The surface covered by this nanobody consisted of helical segments and an intervening loop of the target, the Fic domain toxin component of a toxin-antitoxin system from Leptospira interrogans. All structures were modeled, and every statement about binding is a prediction drawn from the modeled interface rather than a measurement.

Target sequence: MNQKLFQSIEGKKKELDRLRPLSKSILEKLREQFFLEWTYNSNAIEGNTLSLHETDLVLRQGITIGNKSLREHFEVLNHKEGIDFIENTIKKKKIFPSI

Starting nanobody: EVQLVESGGGLVQPGRSLTLSCAASGFAVSISLMGWYRQAPGKQRELVAAIGKDNTDYADSVKGRFTISRDNAKNSIYLQMNSLRPEDTALYYCAAIVKRGTLRLYWGQGTQVTVSS

Residues were numbered sequentially along each chain, without an antibody numbering scheme. In each round, edits were made to the best nanobody so far, called the reference, and the variant was compared with it.

In round 1, A28T in CDR1 and R100G in CDR3 together ranked higher than the starting design. The starting nanobody could not be placed reliably on the target, whereas the variant adopted a defined pose, although neither T28 nor G100 kept a steady contact with the target. Removing a long, charged side chain and freeing the backbone may have helped CDR3 settle, but the contacts did not explain the gain, and neither edit was tested alone. Both were carried forward in the new reference.

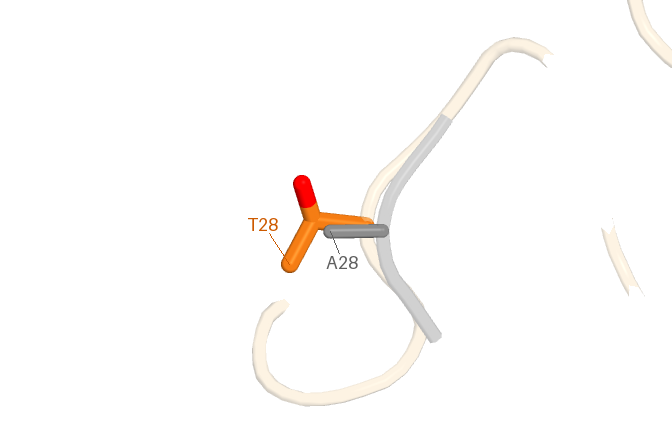
The A28T site, with the old side chain in gray and the new one in orange; target residues, blue in close-ups, were too distant to be drawn here. Only one of the repeated predictions is pictured each time, with dashes for its possible hydrogen bonds; the discussion ignores those that don't recur across predictions.

Round 2 introduced I51L in CDR2, and the variant scored level with the reference. Isoleucine and leucine each only grazed target L70. Moving the branch point of a hydrophobic side chain at the margin of the interface apparently changed little, and I51 was retained.

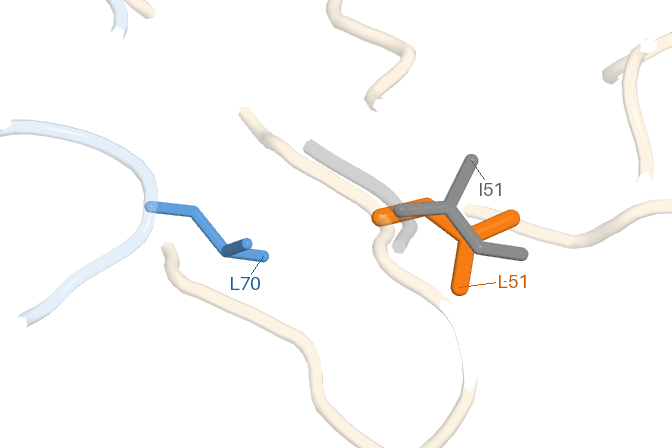
The I51L edit beside target L70.

The CDR3 edit T102W, in round 3, was predicted to impair binding. T102 had made only glancing contact with target L59, and with tryptophan in its place the nanobody no longer had a reliable pose. The large indole ring may have been hard to accommodate or may have altered the loop's shape, but there were no dependable new contacts from which to judge. The edit was dropped.

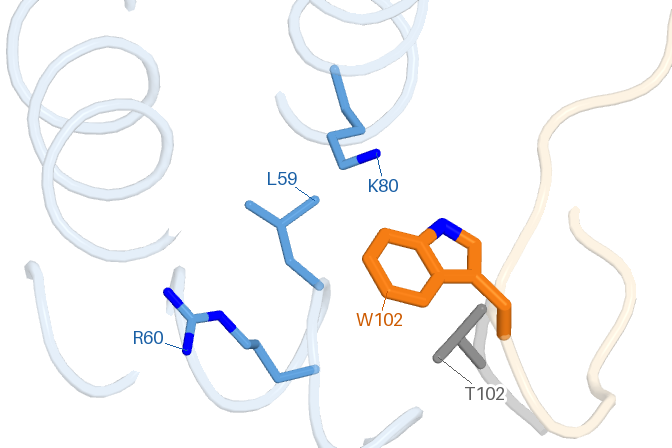
T102W, with the variant laid onto the earlier design's pose, near target L59, R60 and K80.

Round 4 tested K99I, also in CDR3, which ranked far lower than the reference. K99 had donated a hydrogen bond to the backbone of G62 in the target's loop, and the variant could not be positioned with confidence. An isoleucine side chain cannot form hydrogen bonds, and its branching close to the backbone also restricts loop geometry. Either property could have mattered in this version of CDR3, so the result did not establish a need for lysine itself. The reference was unchanged.

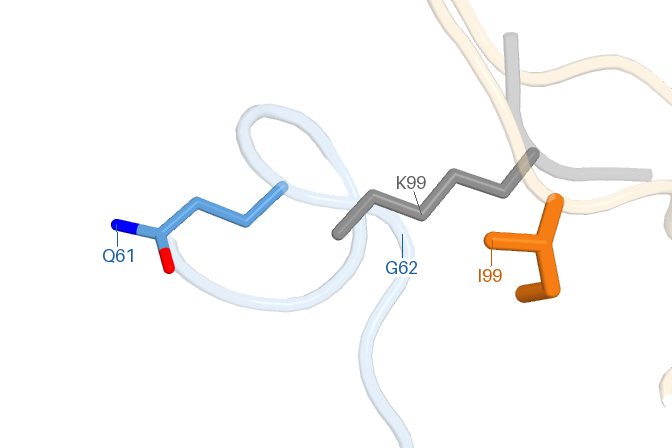
K99I with target Q61 and G62.

In round 5, the combination of L33V in CDR1, N55Y in CDR2 and T102W in CDR3 scored far below the reference. Binder L33 had rested against target T64, L70, H73 and F74, N55 had lain against L70, and T102 had brushed L59. No dependable pose remained after the edits. Valine might have left a gap over the largely hydrophobic patch, and tyrosine might have crowded L70. T102W had already been unfavorable alone, but the contributions of the other edits could not be separated. None was kept.

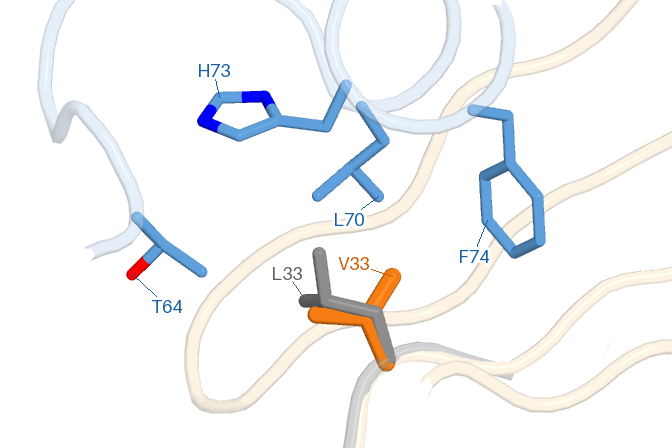
L33V, with the variant laid onto the earlier design's pose, facing target T64, L70, H73 and F74.

Round 6 paired L33M with the CDR2 edit G52W, a combination computed to be unfavorable. In the reference, both positions faced target L70, with L33 packed against it and its neighbors and G52 just reaching it. The variant's placement was uncertain. A longer, more flexible methionine and a bulky tryptophan may have competed for limited room over the same helix, although neither could be blamed individually. Both edits were set aside.

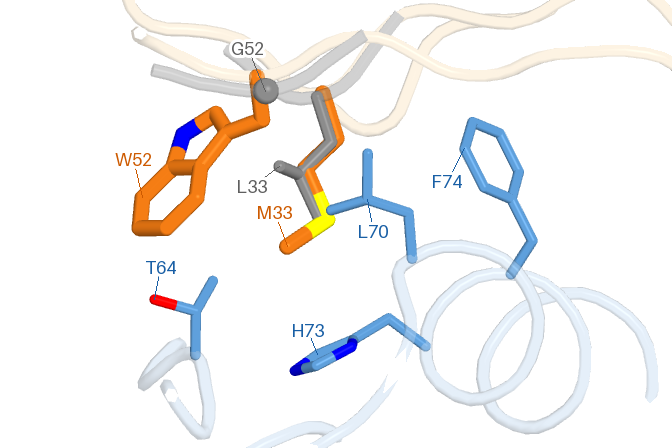
L33M and G52W with target T64, L70, H73 and F74.

With I51W and Y58P in CDR2 and A95I at the base of CDR3, the round 7 variant ranked lower. Binder I51, Y58 and A95 had made only marginal contact with target L70, R71 and F74, respectively, yet the variant lacked a well-defined pose. Such positions usually lie in the strands supporting the loops, where added bulk or a proline can distort the fold. An indirect effect was therefore plausible, though not traceable to any single edit, and the reference stood.

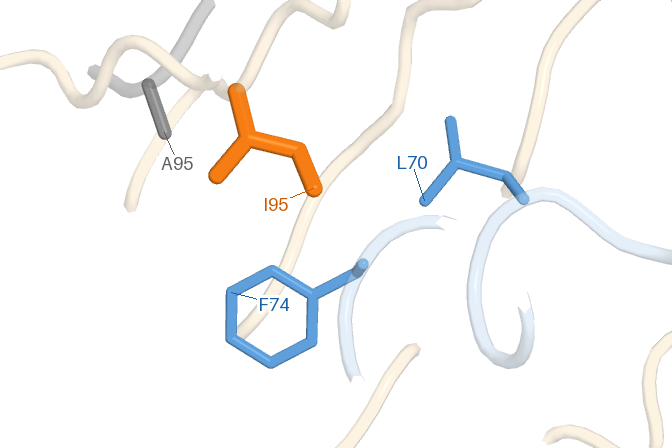
A95I with target L70 and F74.

In round 8, D57E in CDR2 was predicted to improve binding. D57 had simply packed against target L70. E57 lay against both S69 and L70 and hydrogen-bonded to the backbone of L70 and R71, where the target's loop entered a helix. Because the charge was unchanged, the likely advantage was reach: an extra methylene could bring the carboxylate to the backbone amides that are typically exposed at the start of a helix. This variant became the reference.

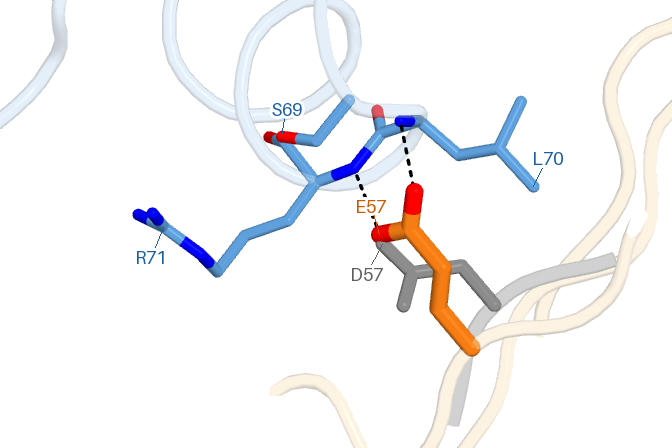
D57E with target S69, L70 and R71.

The round 9 edit, A96S in CDR3, scored below the reference. A96 had lightly touched target F74, whereas S96 had no persistent target contact, and the hydrogen bond from binder K99 to the backbone of target G62 was lost. A hydroxyl near the base of CDR3 may thus have shifted residues farther along the loop. Alanine was retained.

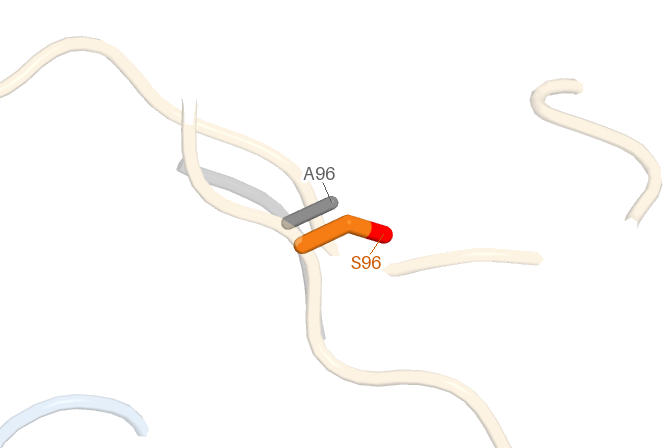
The A96S site, with no target residue close enough to be drawn.

Round 10 made the CDR2 edit N55D, which was computed to be unfavorable. Aspartate packed against target L70 as asparagine had. Nearby, binder E57 gained a salt bridge with target R71 but lost its packing against S69. The added negative charge may have pushed E57 away from its earlier position, and the new ion pair was evidently not enough to offset the cost. N55 stayed in place.

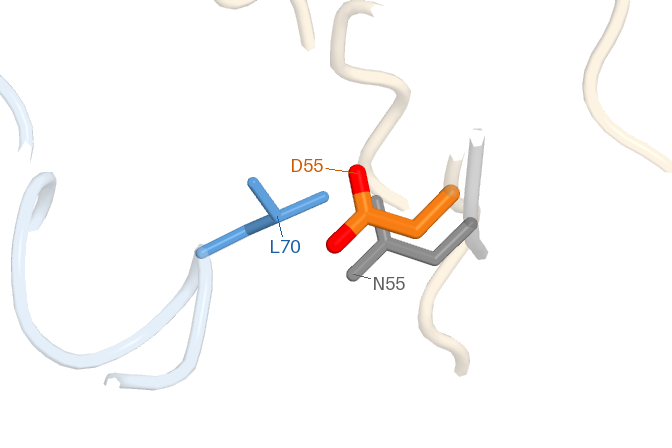
N55D beside target L70.

G101T in CDR3 left the ranking essentially unchanged in round 11. G101 had skimmed target Q61 and G62, while T101 made no steady contact. Elsewhere, Y37 of the nanobody framework gained a hydrogen bond to target N78. These changes were apparently minor or canceled each other, and the edit was not adopted.

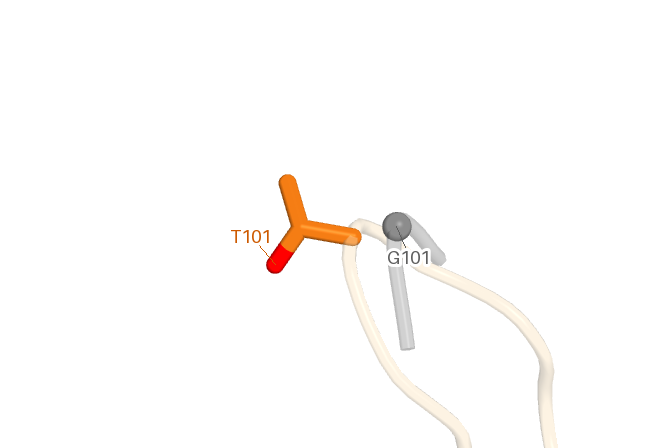
The G101T site, with no target residue near enough to be shown.

In round 12, the CDR3 edit L103K ranked higher than the reference. L103 had packed against target G62 and L77, but K103 held no stable contact with the target. The new contacts arose elsewhere: binder Y37 hydrogen-bonded to target N78, framework L47 met target F74, and binder I97 met target G62. Meanwhile, K99 lost its hydrogen bond to the G62 backbone. Lysine, which is readily solvated, may have turned away and allowed the nanobody to reseat, making the benefit indirect. L103K was carried forward.

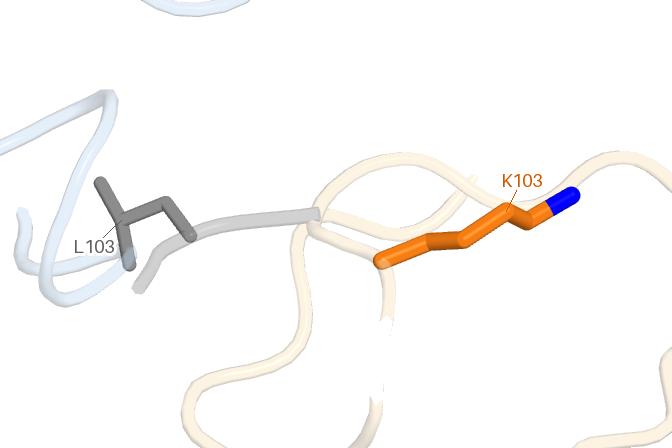
L103K, with the old binder laid onto the new pose and no target residue close enough to be drawn.

The neighboring edit R104F scored below the reference in round 13. R104 had hydrogen-bonded to the backbone of target R60 and packed against R60 and L77. F104 spread across target R60, Q61, G62 and L77 but lacked that bond, and the contacts of binder L47 with F74 and of binder I97 with G62 disappeared. The ring may have gained local packing at the expense of the fit elsewhere. R104 was kept.

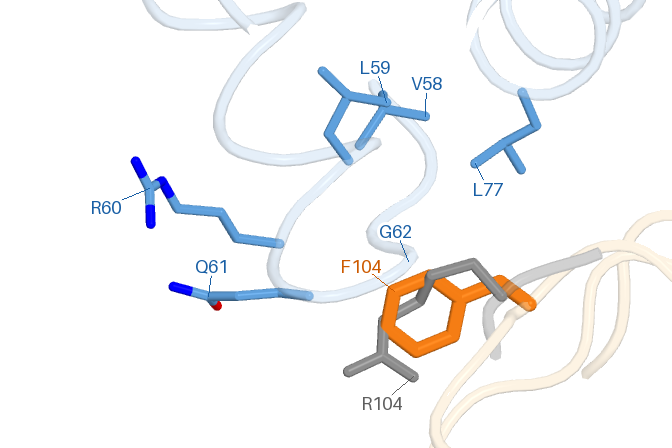
R104F with target V58, L59, R60, Q61, G62 and L77.

Round 14 returned to position 103 with K103V, which was computed to be favorable. Where lysine had been disengaged, valine nestled against target L59, Q61 and G62, and binder K99 now packed against G62 as well. In exchange, binder I97 left G62, and the hydrogen bonds from Y37 to target N78 and from R104 to the backbone of target R60 were lost. The progression from leucine to lysine to valine suggested that shape mattered more than hydrophobicity alone. Leucine may have made contact at a cost to the overall fit, lysine may have relieved that cost by withdrawing, and the compact valine seemed to fit without it. V103 entered the reference.

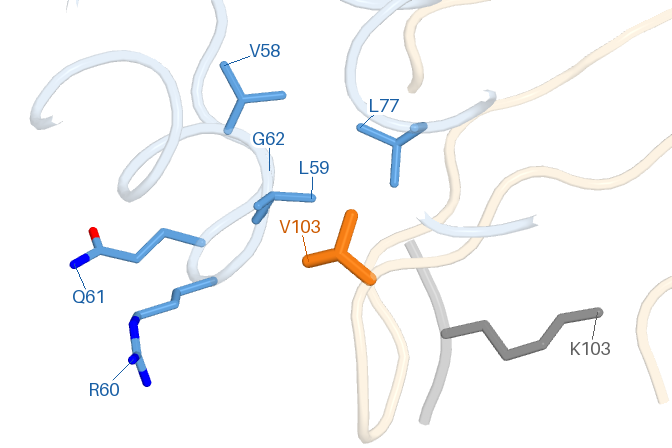
K103V with target V58, L59, R60, Q61, G62 and L77.

In round 15, L33Y in CDR1 was predicted to impair binding severely. L33 had packed against target L70, H73 and F74. Tyrosine preserved those contacts and added both packing and a hydrogen bond with target T64, while framework W107 came against target E81. However, binder L47 lost F74 and binder K99 lost G62. The larger ring may have acted as a wedge in the middle of the interface, although the contacts alone did not account for so large a decline. Leucine was retained.

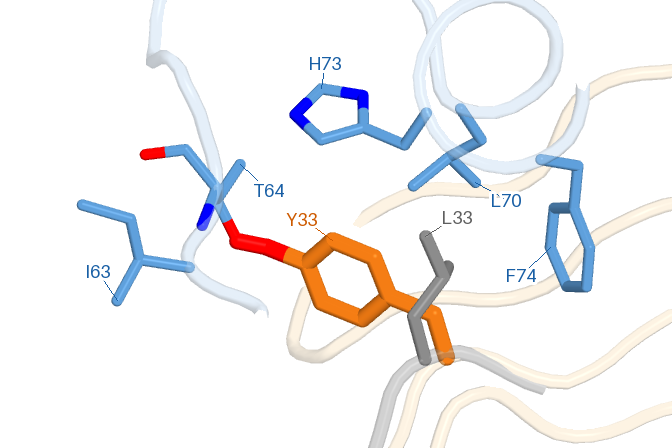
L33Y with target I63, T64, L70, H73 and F74.

The CDR2 edit G52K, in round 16, ranked about equal to the reference. Glycine had scarcely reached target L70, whereas lysine lay along it and hydrogen-bonded to target T64. Binder K99 shifted from target G62 to Q61, and binder I97 lost contact with target H73. The position could evidently accommodate a long, flexible side chain, but the local gains seemed to be offset in CDR3. G52 remained.

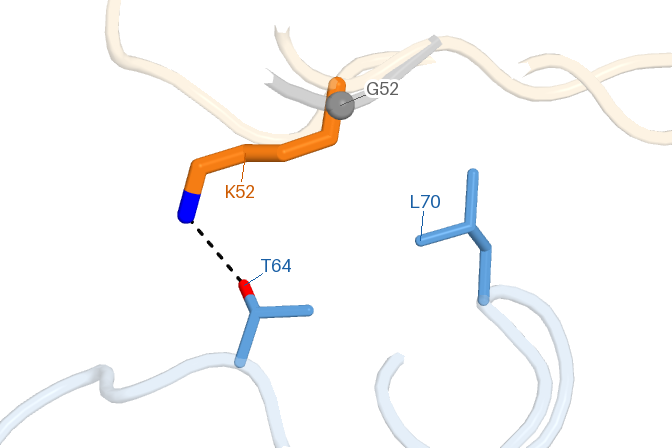
G52K with target T64 and L70.

Round 17 combined S32A and M34N in CDR1 with K99P in CDR3, and the variant scored above the reference. Position 32 had no steady target contact before or after, and position 34 remained at the fringe of target F74. P99 only brushed target Q61 and G62, where K99 had packed against G62. Next to it, however, binder G100 formed a backbone-to-backbone hydrogen bond with target Q61, while binder I97 regained G62 and Y37 regained its hydrogen bond to target N78. Proline may have held CDR3 in a shape suited to the target's loop, as isoleucine at this position in an earlier reference apparently had not, but no variant isolated its effect. The edits were carried forward together.

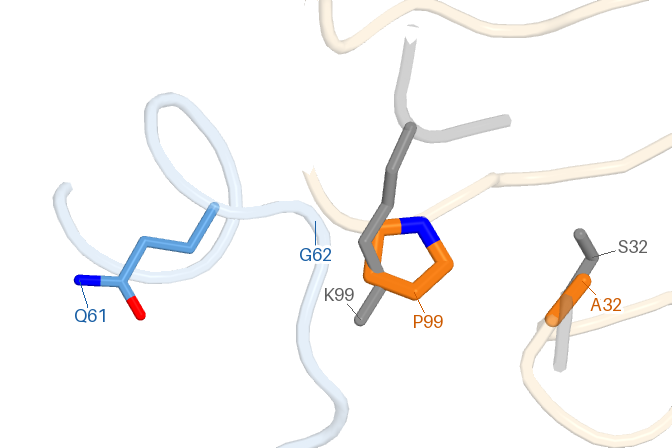
K99P and S32A with target Q61 and G62.

The round 17 variant was the best design overall. It carried A28T, S32A, M34N, D57E, K99P, R100G and L103V relative to the starting nanobody and ranked far higher than it, with an interface predicted at moderate confidence.

Final nanobody: EVQLVESGGGLVQPGRSLTLSCAASGFTVSIALNGWYRQAPGKQRELVAAIGKDNTEYADSVKGRFTISRDNAKNSIYLQMNSLRPEDTALYYCAAIVPGGTVRLYWGQGTQVTVSS

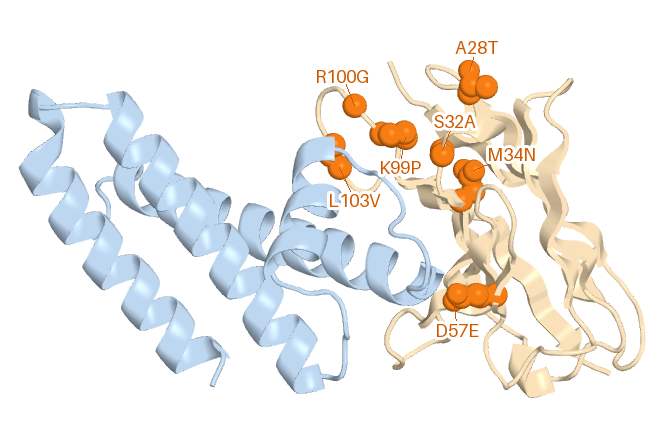
The whole final complex, with the target in pale blue, the binder in pale orange and the side chains that differ from the start as orange spheres.

Taken together, the predictions favored a binder that covered target L70, H73, F74 and L77 with mostly aliphatic side chains of moderate size. Binder L33, I97 and L105 formed this core, with framework Y37 and L47 against F74, and A50 and N55 against L70. Polar contacts surrounded it. The best supported was a glutamate at binder position 57, long enough to reach the backbone of target L70 and R71, with neutral asparagine preferred to aspartate at 55. Binder Y37 and W107 hydrogen-bonded to target N78 and E81, respectively, although neither was edited. Against target L59, Q61 and G62, the models favored a compact valine at 103, in a CDR3 that also kept alanine over serine at 96 and arginine over phenylalanine at 104. P99 and G100 accompanied a backbone hydrogen bond to the target, but each was tested only alongside other edits.

The predictions disfavored tyrosine at 33, isoleucine at 99 and tryptophan at 102, and every variant that replaced L33 ranked lower, whether the edit came alone or in combination. No variant that introduced an aromatic ring ranked higher, and an added hydrogen bond or salt bridge was no guarantee of a predicted gain. What the models favored on this target was close packing over the hydrophobic patch without added bulk, together with polar groups positioned to meet its exposed backbone.